# Side-chain substitutions in a nanobody modelled against a peptidase inhibitor family I36 protein

The target was a peptidase inhibitor family I36 protein from *Actinoplanes siamensis*, possibly a single domain of it.

Target sequence: MERQMRFIKKLAAGLAGTGIVAGAVVTSANPALASNETRAGCPSGYVCLYNTTSYDSGILAKWSSSGAHNLSNVYNDHVIYNNQTDNWIFKVCTGYNGAGCGAAYPQDTAWVLNFTPINSVYVGPS

Starting nanobody (chains are numbered sequentially): QVQLVESGGGLVQVGGSLRLSCVVSGSIPSIYNIGWYRQAPGKRREMVADIFVLDLIFYAGSVKGRFTISRDNAKKTSYLQMNNVKPEDTGVYYCRLVTGNEYWGQGTQVTVSS

A model of the two together, with the target as the first chain:
Amino acid sequence: MERQMRFIKKLAAGLAGTGIVAGAVVTSANPALASNETRAGCPSGYVCLYNTTSYDSGILAKWSSSGAHNLSNVYNDHVIYNNQTDNWIFKVCTGYNGAGCGAAYPQDTAWVLNFTPINSVYVGPS
Amino acid sequence: QVQLVESGGGLVQVGGSLRLSCVVSGSIPSIYNIGWYRQAPGKRREMVADIFVLDLIFYAGSVKGRFTISRDNAKKTSYLQMNNVKPEDTGVYYCRLVTGNEYWGQGTQVTVSS
Repeated sequence: MERQMRFIKKLAAGLAGTGIVAGAVVTSANPALASNETRAGCPSGYVCLYNTTSYDSGILAKWSSSGAHNLSNVYNDHVIYNNQTDNWIFKVCTGYNGAGCGAAYPQDTAWVLNFTPINSVYVGPS
Repeated sequence: QVQLVESGGGLVQVGGSLRLSCVVSGSIPSIYNIGWYRQAPGKRREMVADIFVLDLIFYAGSVKGRFTISRDNAKKTSYLQMNNVKPEDTGVYYCRLVTGNEYWGQGTQVTVSS
């Protein structure tokens, strides 16, 4: 249910963004071709937070729906991977409910971040 | 400021090989994501290969076993070794660097001729 609704939203955004490639000059705004692949245990369309600083440590939490997602008892360094498909980003936020968010992290990237001061993760469009 | 310069593109025969280079100039953090993307005329840009933090590497299914991505952190350079190239590998190849910002090169043309 959640995956199908997110897929529909991603398709609508993709239609607005995918039809416009004006010659060889426009390279930066176009979304990459969507992948259905799970990568390092993280399903396509998700942001995944791993248990430690190893992709083999298993997924502590994953998110595909828009908005802030509160954390509980997440401390120290974790790897977090953005496996989304519609140029959605994530942010880490020091408050609950998306308060005090920092920089946006784009799709198809992974990071080691210190989650001790972090109390929510925002997922969604930039 | 950060700039990415791709090189090594050109004409190559079907079944041949090319090696692309992406040199990053300017100051960047030691931890970054770097990858190669390509775009053929009339098609969407697609991921070819990515190196994520902690050296996790992914390839597009269409290039797996034929292409190899690597990087030399001391030289701030990423390489894409393209072996056994096919006509569908024709396109403009772009380097993508993500630090706290996202950077793209201007691209290098690869043309596979039969």

All structures and binding outcomes were predictions drawn from modelled interfaces, not measurements.

## CDR2 and the Ala110–Val112 strand

With p.Phe52Leu and p.Val53Asp, the binder appeared to bind the target more tightly in the model. In CDR2, Leu52 kept the phenylalanine's packing on target Tyr81 and Ala110 but gave up Asp108 and Thr109. Binder Asp53 left target Ala110, stayed against Trp111 and added a hydrogen bond to the Val112 backbone. The pose shifted, bringing binder Ile31 and Asn33 onto target Trp111, so neither substitution could be credited alone. This became the best design so far.

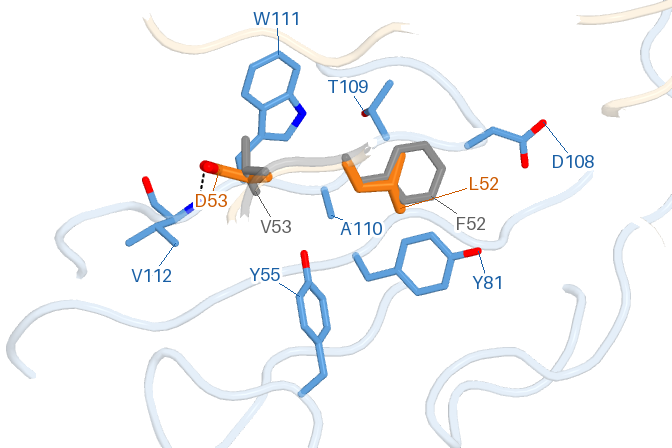
The p.Phe52Leu and p.Val53Asp substitutions near target Tyr81 and Asp108–Val112, with old side chains gray, new ones orange and target residues blue. The close-ups each come from a single predicted structure, whose polar contacts are dashed; only those that persist from model to model count as bonds in the text.

Adding p.Asp53Ser and p.Thr99Ile seemed to diminish predicted affinity. Binder Ser53 hydrogen-bonded to the backbone of target Ala110 instead of Val112 and no longer packed on Trp111, while residue 99 in CDR3 remained peripheral. Binder Ile31 and Asn33 also left that tryptophan as the pose moved, suggesting a cost to uncovering its ring.

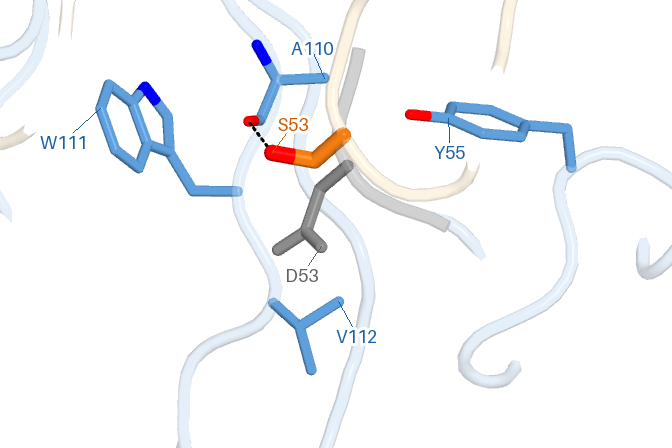
The p.Asp53Ser substitution with target Tyr55, Ala110, Trp111 and Val112.

The affinity of the p.Phe58Gln and p.Arg96Leu variant was estimated to be lower than that of the best design so far. Binder Gln58, in CDR2, gained a hydrogen bond to target Arg39 but lost packing on Ala40 and Tyr81. In CDR3, Leu96 could not reproduce the arginine's hydrogen bond to the target Gln107 backbone. A new salt bridge between binder Asp50 and target Arg39 in the altered pose evidently did not compensate.

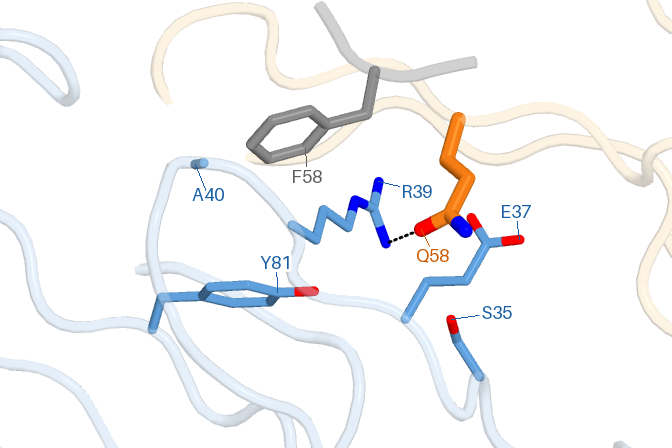
The p.Phe58Gln substitution with target Arg39, Ala40 and Tyr81.

Our model suggested that p.Asp53Thr, p.Arg96Lys and p.Glu102Leu together hindered recognition of the target. Binder Thr53 retained packing on target Trp111, but its hydrogen bond moved from Val112 to Ala110. Binder Lys96 kept the positive charge yet lost the bond to target Gln107, perhaps lacking arginine's reach and multiple donors. Leu102, in CDR3, lost the glutamate's contact with target Pro106.

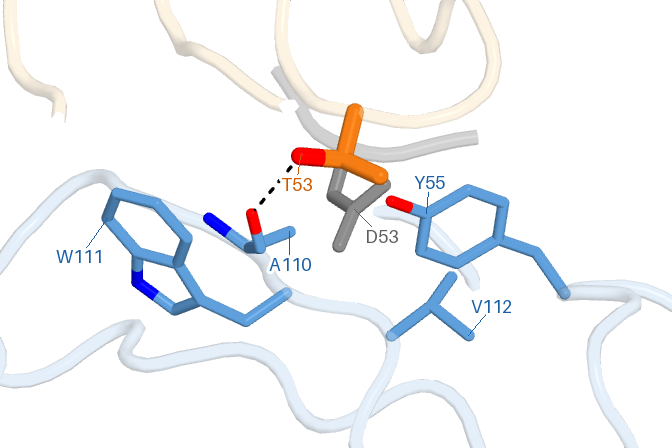
The p.Asp53Thr substitution with target Tyr55 and Ala110–Val112, the old binder laid onto the new pose.

With p.Asp53His, p.Arg96Leu and p.Thr99Tyr introduced, affinity was expected to fall sharply. Binder His53 packed on target Trp111 and Val112 without the aspartate's hydrogen bond to the latter, and Leu96 again found no stable partner. Even the large Tyr99 only grazed the target. The pose shifted, and binder framework residue Tyr37 lost its hydrogen bond to target Asp108, as in the previous two designs.

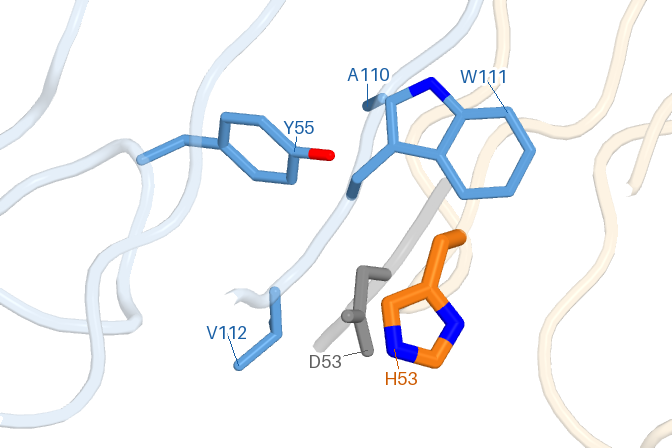
The p.Asp53His substitution with target Tyr55, Ala110, Trp111 and Val112.

For p.Leu52Ser, p.Thr99Gly and p.Glu102Leu, predicted binding was far lower. The complex could not be modelled reliably, leaving no new contacts to interpret. Possibly a small polar serine could not replace binder Leu52 against target Tyr81 and Ala110, although glycine may also have loosened CDR3.

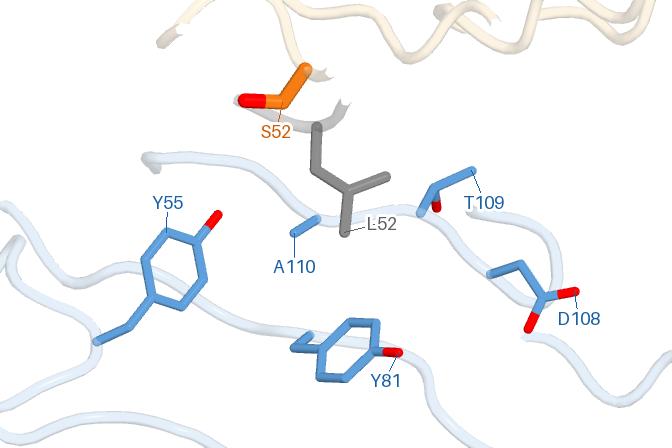
The p.Leu52Ser substitution near target Tyr81 and Ala110, the variant laid onto the earlier design's pose.

## The Tyr55 and Arg39 surfaces

With p.Leu54Tyr and p.Phe58Leu, the binder was predicted to bind about as tightly as before. Leu54, in CDR2, had packed on target Thr53, Tyr55, Val79 and Val112, whereas tyrosine reached only Val112. Binder Leu58 kept target Arg39 and Tyr81 but lost Ala40, and framework Met47 gained contact with Arg39. The substitutions may have offset each other, and neither was carried forward.

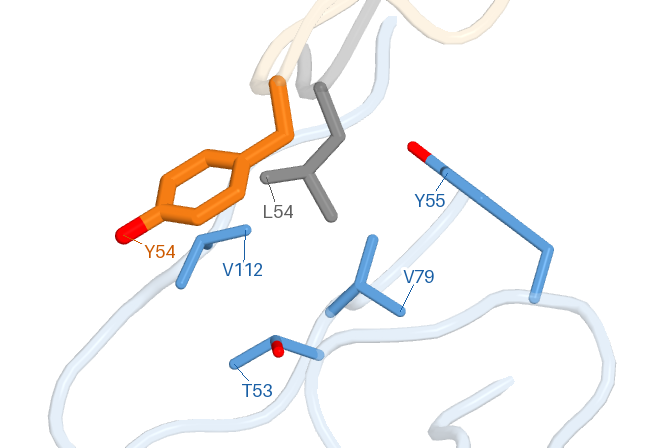
The p.Leu54Tyr substitution with target Thr53, Tyr55, Val79 and Val112.

The pair p.Asp50Tyr and p.Leu54Met seemed to reduce modelled affinity. Replacing Asp50 in CDR2 removed a negative charge close to target Asp108, but the tyrosine made little contact in return. Binder Met54 retained only target Val112, suggesting that branched leucine fitted this largely hydrophobic patch more fully.

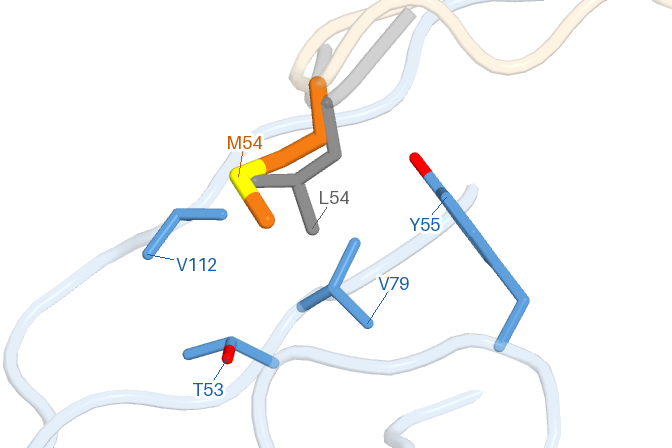
The p.Leu54Met substitution with target Thr53, Tyr55, Val79 and Val112.

The p.Phe58Trp and p.Arg96Lys variant's affinity was estimated to be far below that of the best design so far. Despite its larger ring, binder Trp58 packed only on target Arg39, and Lys96 again failed to hydrogen-bond to target Gln107. The pose changed, breaking a salt bridge from binder Arg44 to target Asp86 and the bond from binder Tyr37 to target Asp108.

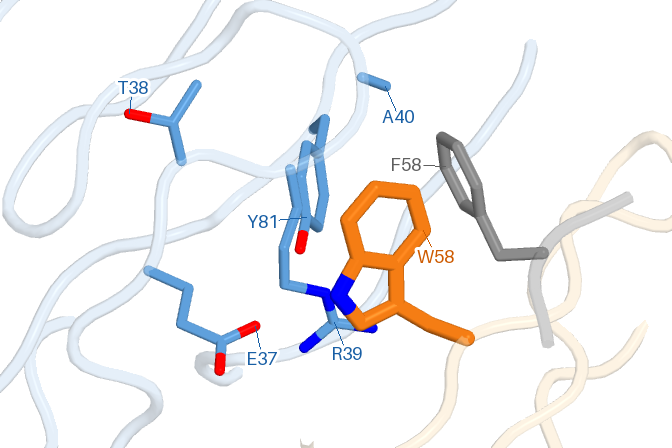
The p.Phe58Trp substitution with target Arg39, Ala40 and Tyr81.

Our model suggested that p.Ile31Gln, p.Phe58Ile and p.Thr99Ser enhanced recognition of the target. In CDR1, Gln31 preserved packing on target Trp111 and added a hydrogen bond to the Val112 backbone, which isoleucine's hydrocarbon side chain could not make. Binder Ile58 touched only target Arg39, while Met47 gained contact with Arg39 and Leu52 with Thr109. Binder Ser99 remained peripheral. The new hydrogen bond was a plausible contributor, though untested alone, and all three substitutions were carried forward.

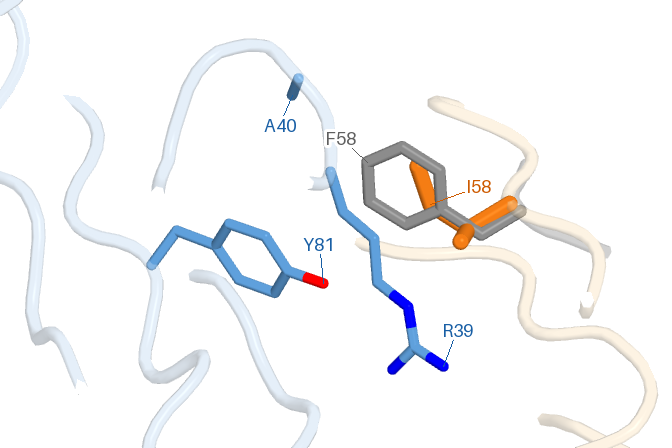
The p.Phe58Ile substitution with target Arg39, Ala40 and Tyr81.

## CDR1, CDR3 and the Pro106–Val112 segment

On introducing p.Leu54Phe and p.Glu102Tyr, affinity was expected to decrease greatly. Binder Tyr102 exchanged a hydrogen bond to target Asn30 for packing on Asn30 and Pro106 and a bond to the Gln107 backbone. Binder Phe54, however, kept only target Val112, and neighbouring Asp53 lost its backbone hydrogen bond to target Tyr55. That bond had survived with tyrosine or methionine at position 54, so its loss may help explain the larger decline.

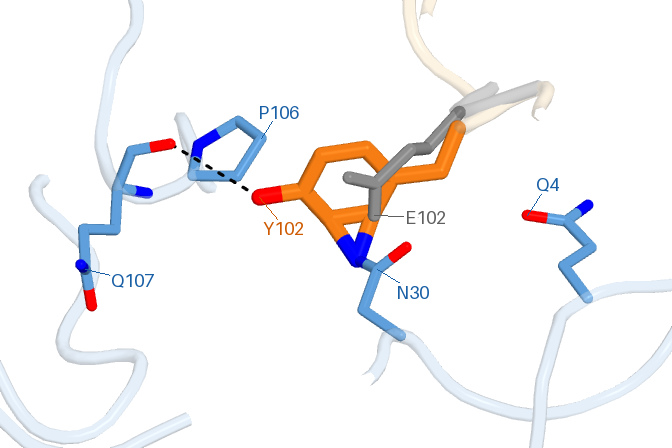
The p.Glu102Tyr substitution with target Asn30, Pro106 and Gln107, the old binder laid onto the new pose.

For p.Tyr32Trp and p.Asn33Lys, both in CDR1, computed binding was much lower, and no dependable pose emerged. Binder Tyr32 had only brushed the target, but Asn33 had packed on target Thr109 and Trp111 and hydrogen-bonded to the Ala110 backbone. A long, charged lysine may not have fitted there, although the tryptophan's effect could not be separated.

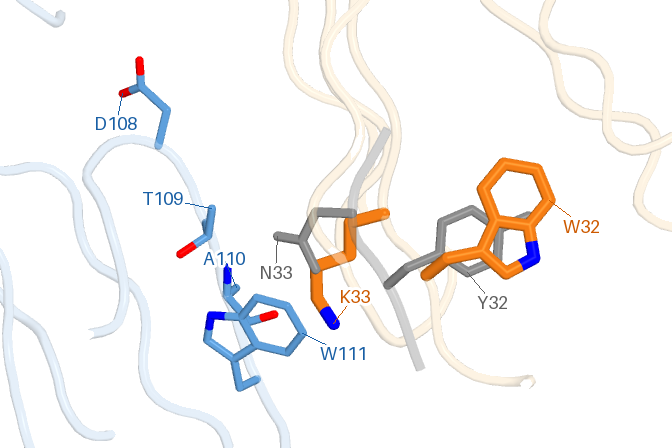
The p.Asn33Lys and p.Tyr32Trp substitutions with target Asp108–Trp111, the variant laid onto the earlier design's pose.

With p.Gln31Met and p.Ile58Phe, the modelled binder appeared to bind far less tightly. Binder Met31 lost the hydrogen bond to target Val112 and most contact with Trp111. Binder Phe58 added packing on target Ala40, but Leu52 lost Thr109. The result was consistent with a preference for an amide at position 31, a smaller side chain at position 58, or both.

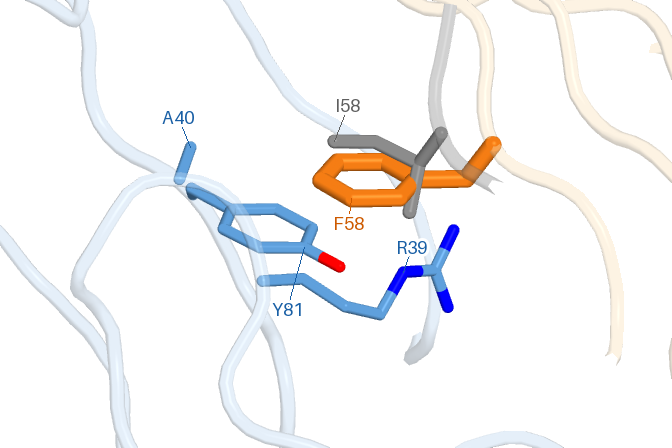
The p.Ile58Phe substitution with target Arg39, Ala40 and Tyr81.

Together, p.Asn33Gln and p.Val98Ala seemed to diminish predicted affinity substantially. Binder Gln33 kept the hydrogen bond to target Ala110 but left Trp111. In CDR3, Ala98 retained target Trp111 while losing the valine's packing on Pro106 and Thr109. Binder Gln31 also lost its contacts with target Trp111 and Val112, suggesting that even modest size changes disturbed the fit along this strand.

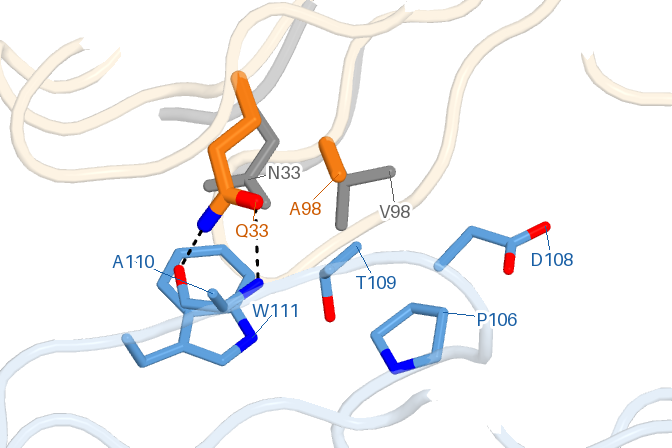
The p.Asn33Gln and p.Val98Ala substitutions with target Pro106 and Asp108–Trp111.

## CDR2 between Arg39 and Trp111

The p.Asp53Val and p.Tyr59Lys variant's affinity was estimated to exceed that of the best design so far. The restored binder Val53 packed on target Ala110 and Trp111 and gave up the hydrogen bond to Val112, which binder Gln31 still supplied. In CDR2, Tyr59 had scarcely reached target Glu37, whereas Lys59 hydrogen-bonded to Arg39 through its own backbone, so the gain need not have reflected charge. Binder Leu56 also gained packing on target Ala40. Both substitutions were kept.

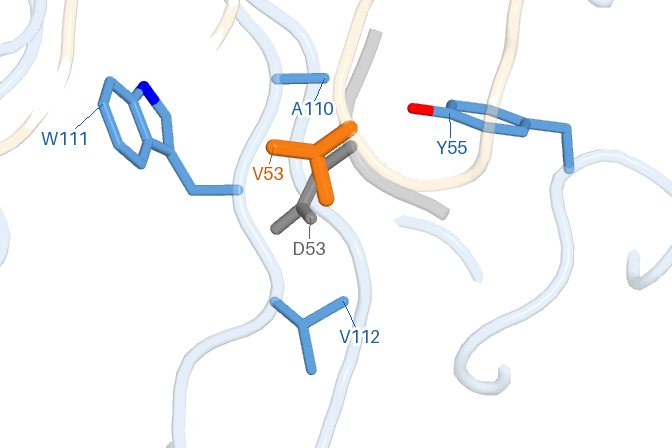
The p.Asp53Val substitution with target Tyr55, Ala110, Trp111 and Val112.

Our model suggested that p.Gln31Ile, p.Leu52Phe and p.Ile58Phe, all reversions to starting residues, strongly hindered recognition. Binder Ile31 packed on target Trp111 but lost the hydrogen bond to Val112. Both phenylalanines touched more target residues, yet the pose shifted, separating binder Leu54 from target Val79, Leu56 from Ala40 and Lys59 from Arg39. The rings may have gained local contact at the expense of the wider CDR2 fit.

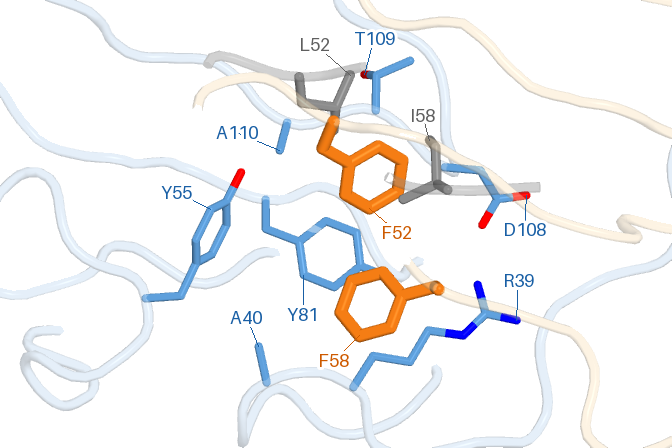
The p.Leu52Phe and p.Ile58Phe substitutions with target Arg39, Ala40, Tyr81 and Asp108–Ala110.

## The complete interface

The best design overall carried p.Ile31Gln, p.Phe52Leu, p.Phe58Ile, p.Tyr59Lys and p.Thr99Ser. It had a confidently modelled interface and was predicted to bind far better than the starting nanobody.

Final sequence: QVQLVESGGGLVQVGGSLRLSCVVSGSIPSQYNIGWYRQAPGKRREMVADILVLDLIIKAGSVKGRFTISRDNAKKTSYLQMNNVKPEDTGVYYCRLVSGNEYWGQGTQVTVSS

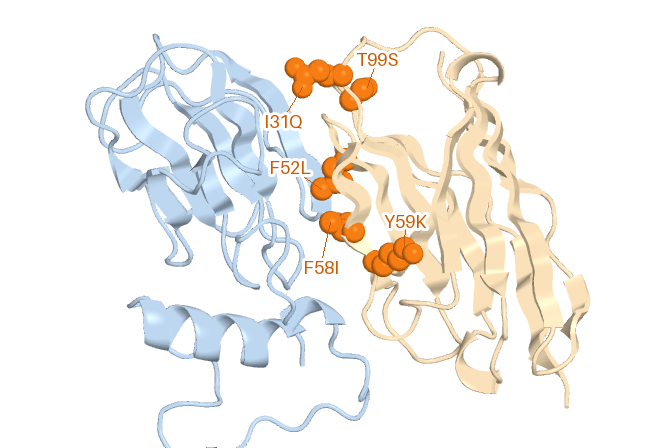
The final complex, with the target pale blue, the binder pale orange and side chains that differ from the start as orange spheres.

Because substitutions were made in groups, individual preferences remained inferences. The predictions favored polar side chains that hydrogen-bonded to the target's backbone: binder Gln31 to Val112, Asn33 to Ala110 and Arg96 to Gln107. Binder Tyr37 added a bond to target Asp108, and the backbones of binder residues 53 and 59 engaged target Tyr55 and Arg39.

Around these bonds, the predictions favored medium-sized aliphatic side chains. Binder Leu52 covered target Tyr81 and Ala110, Val53 and Val98 packed on Trp111, Leu54 and Leu56 on Tyr55, and Ile58 on Arg39. Aspartate also served at binder position 53, and position 99 made little contact with any side chain tried. The changes to avoid, by these predictions, were replacing Arg96, even with lysine, lengthening Asn33, shrinking Val98, giving up Leu54's broad packing, and combining a hydrophobic residue 31 with aromatic rings at 52 or 58.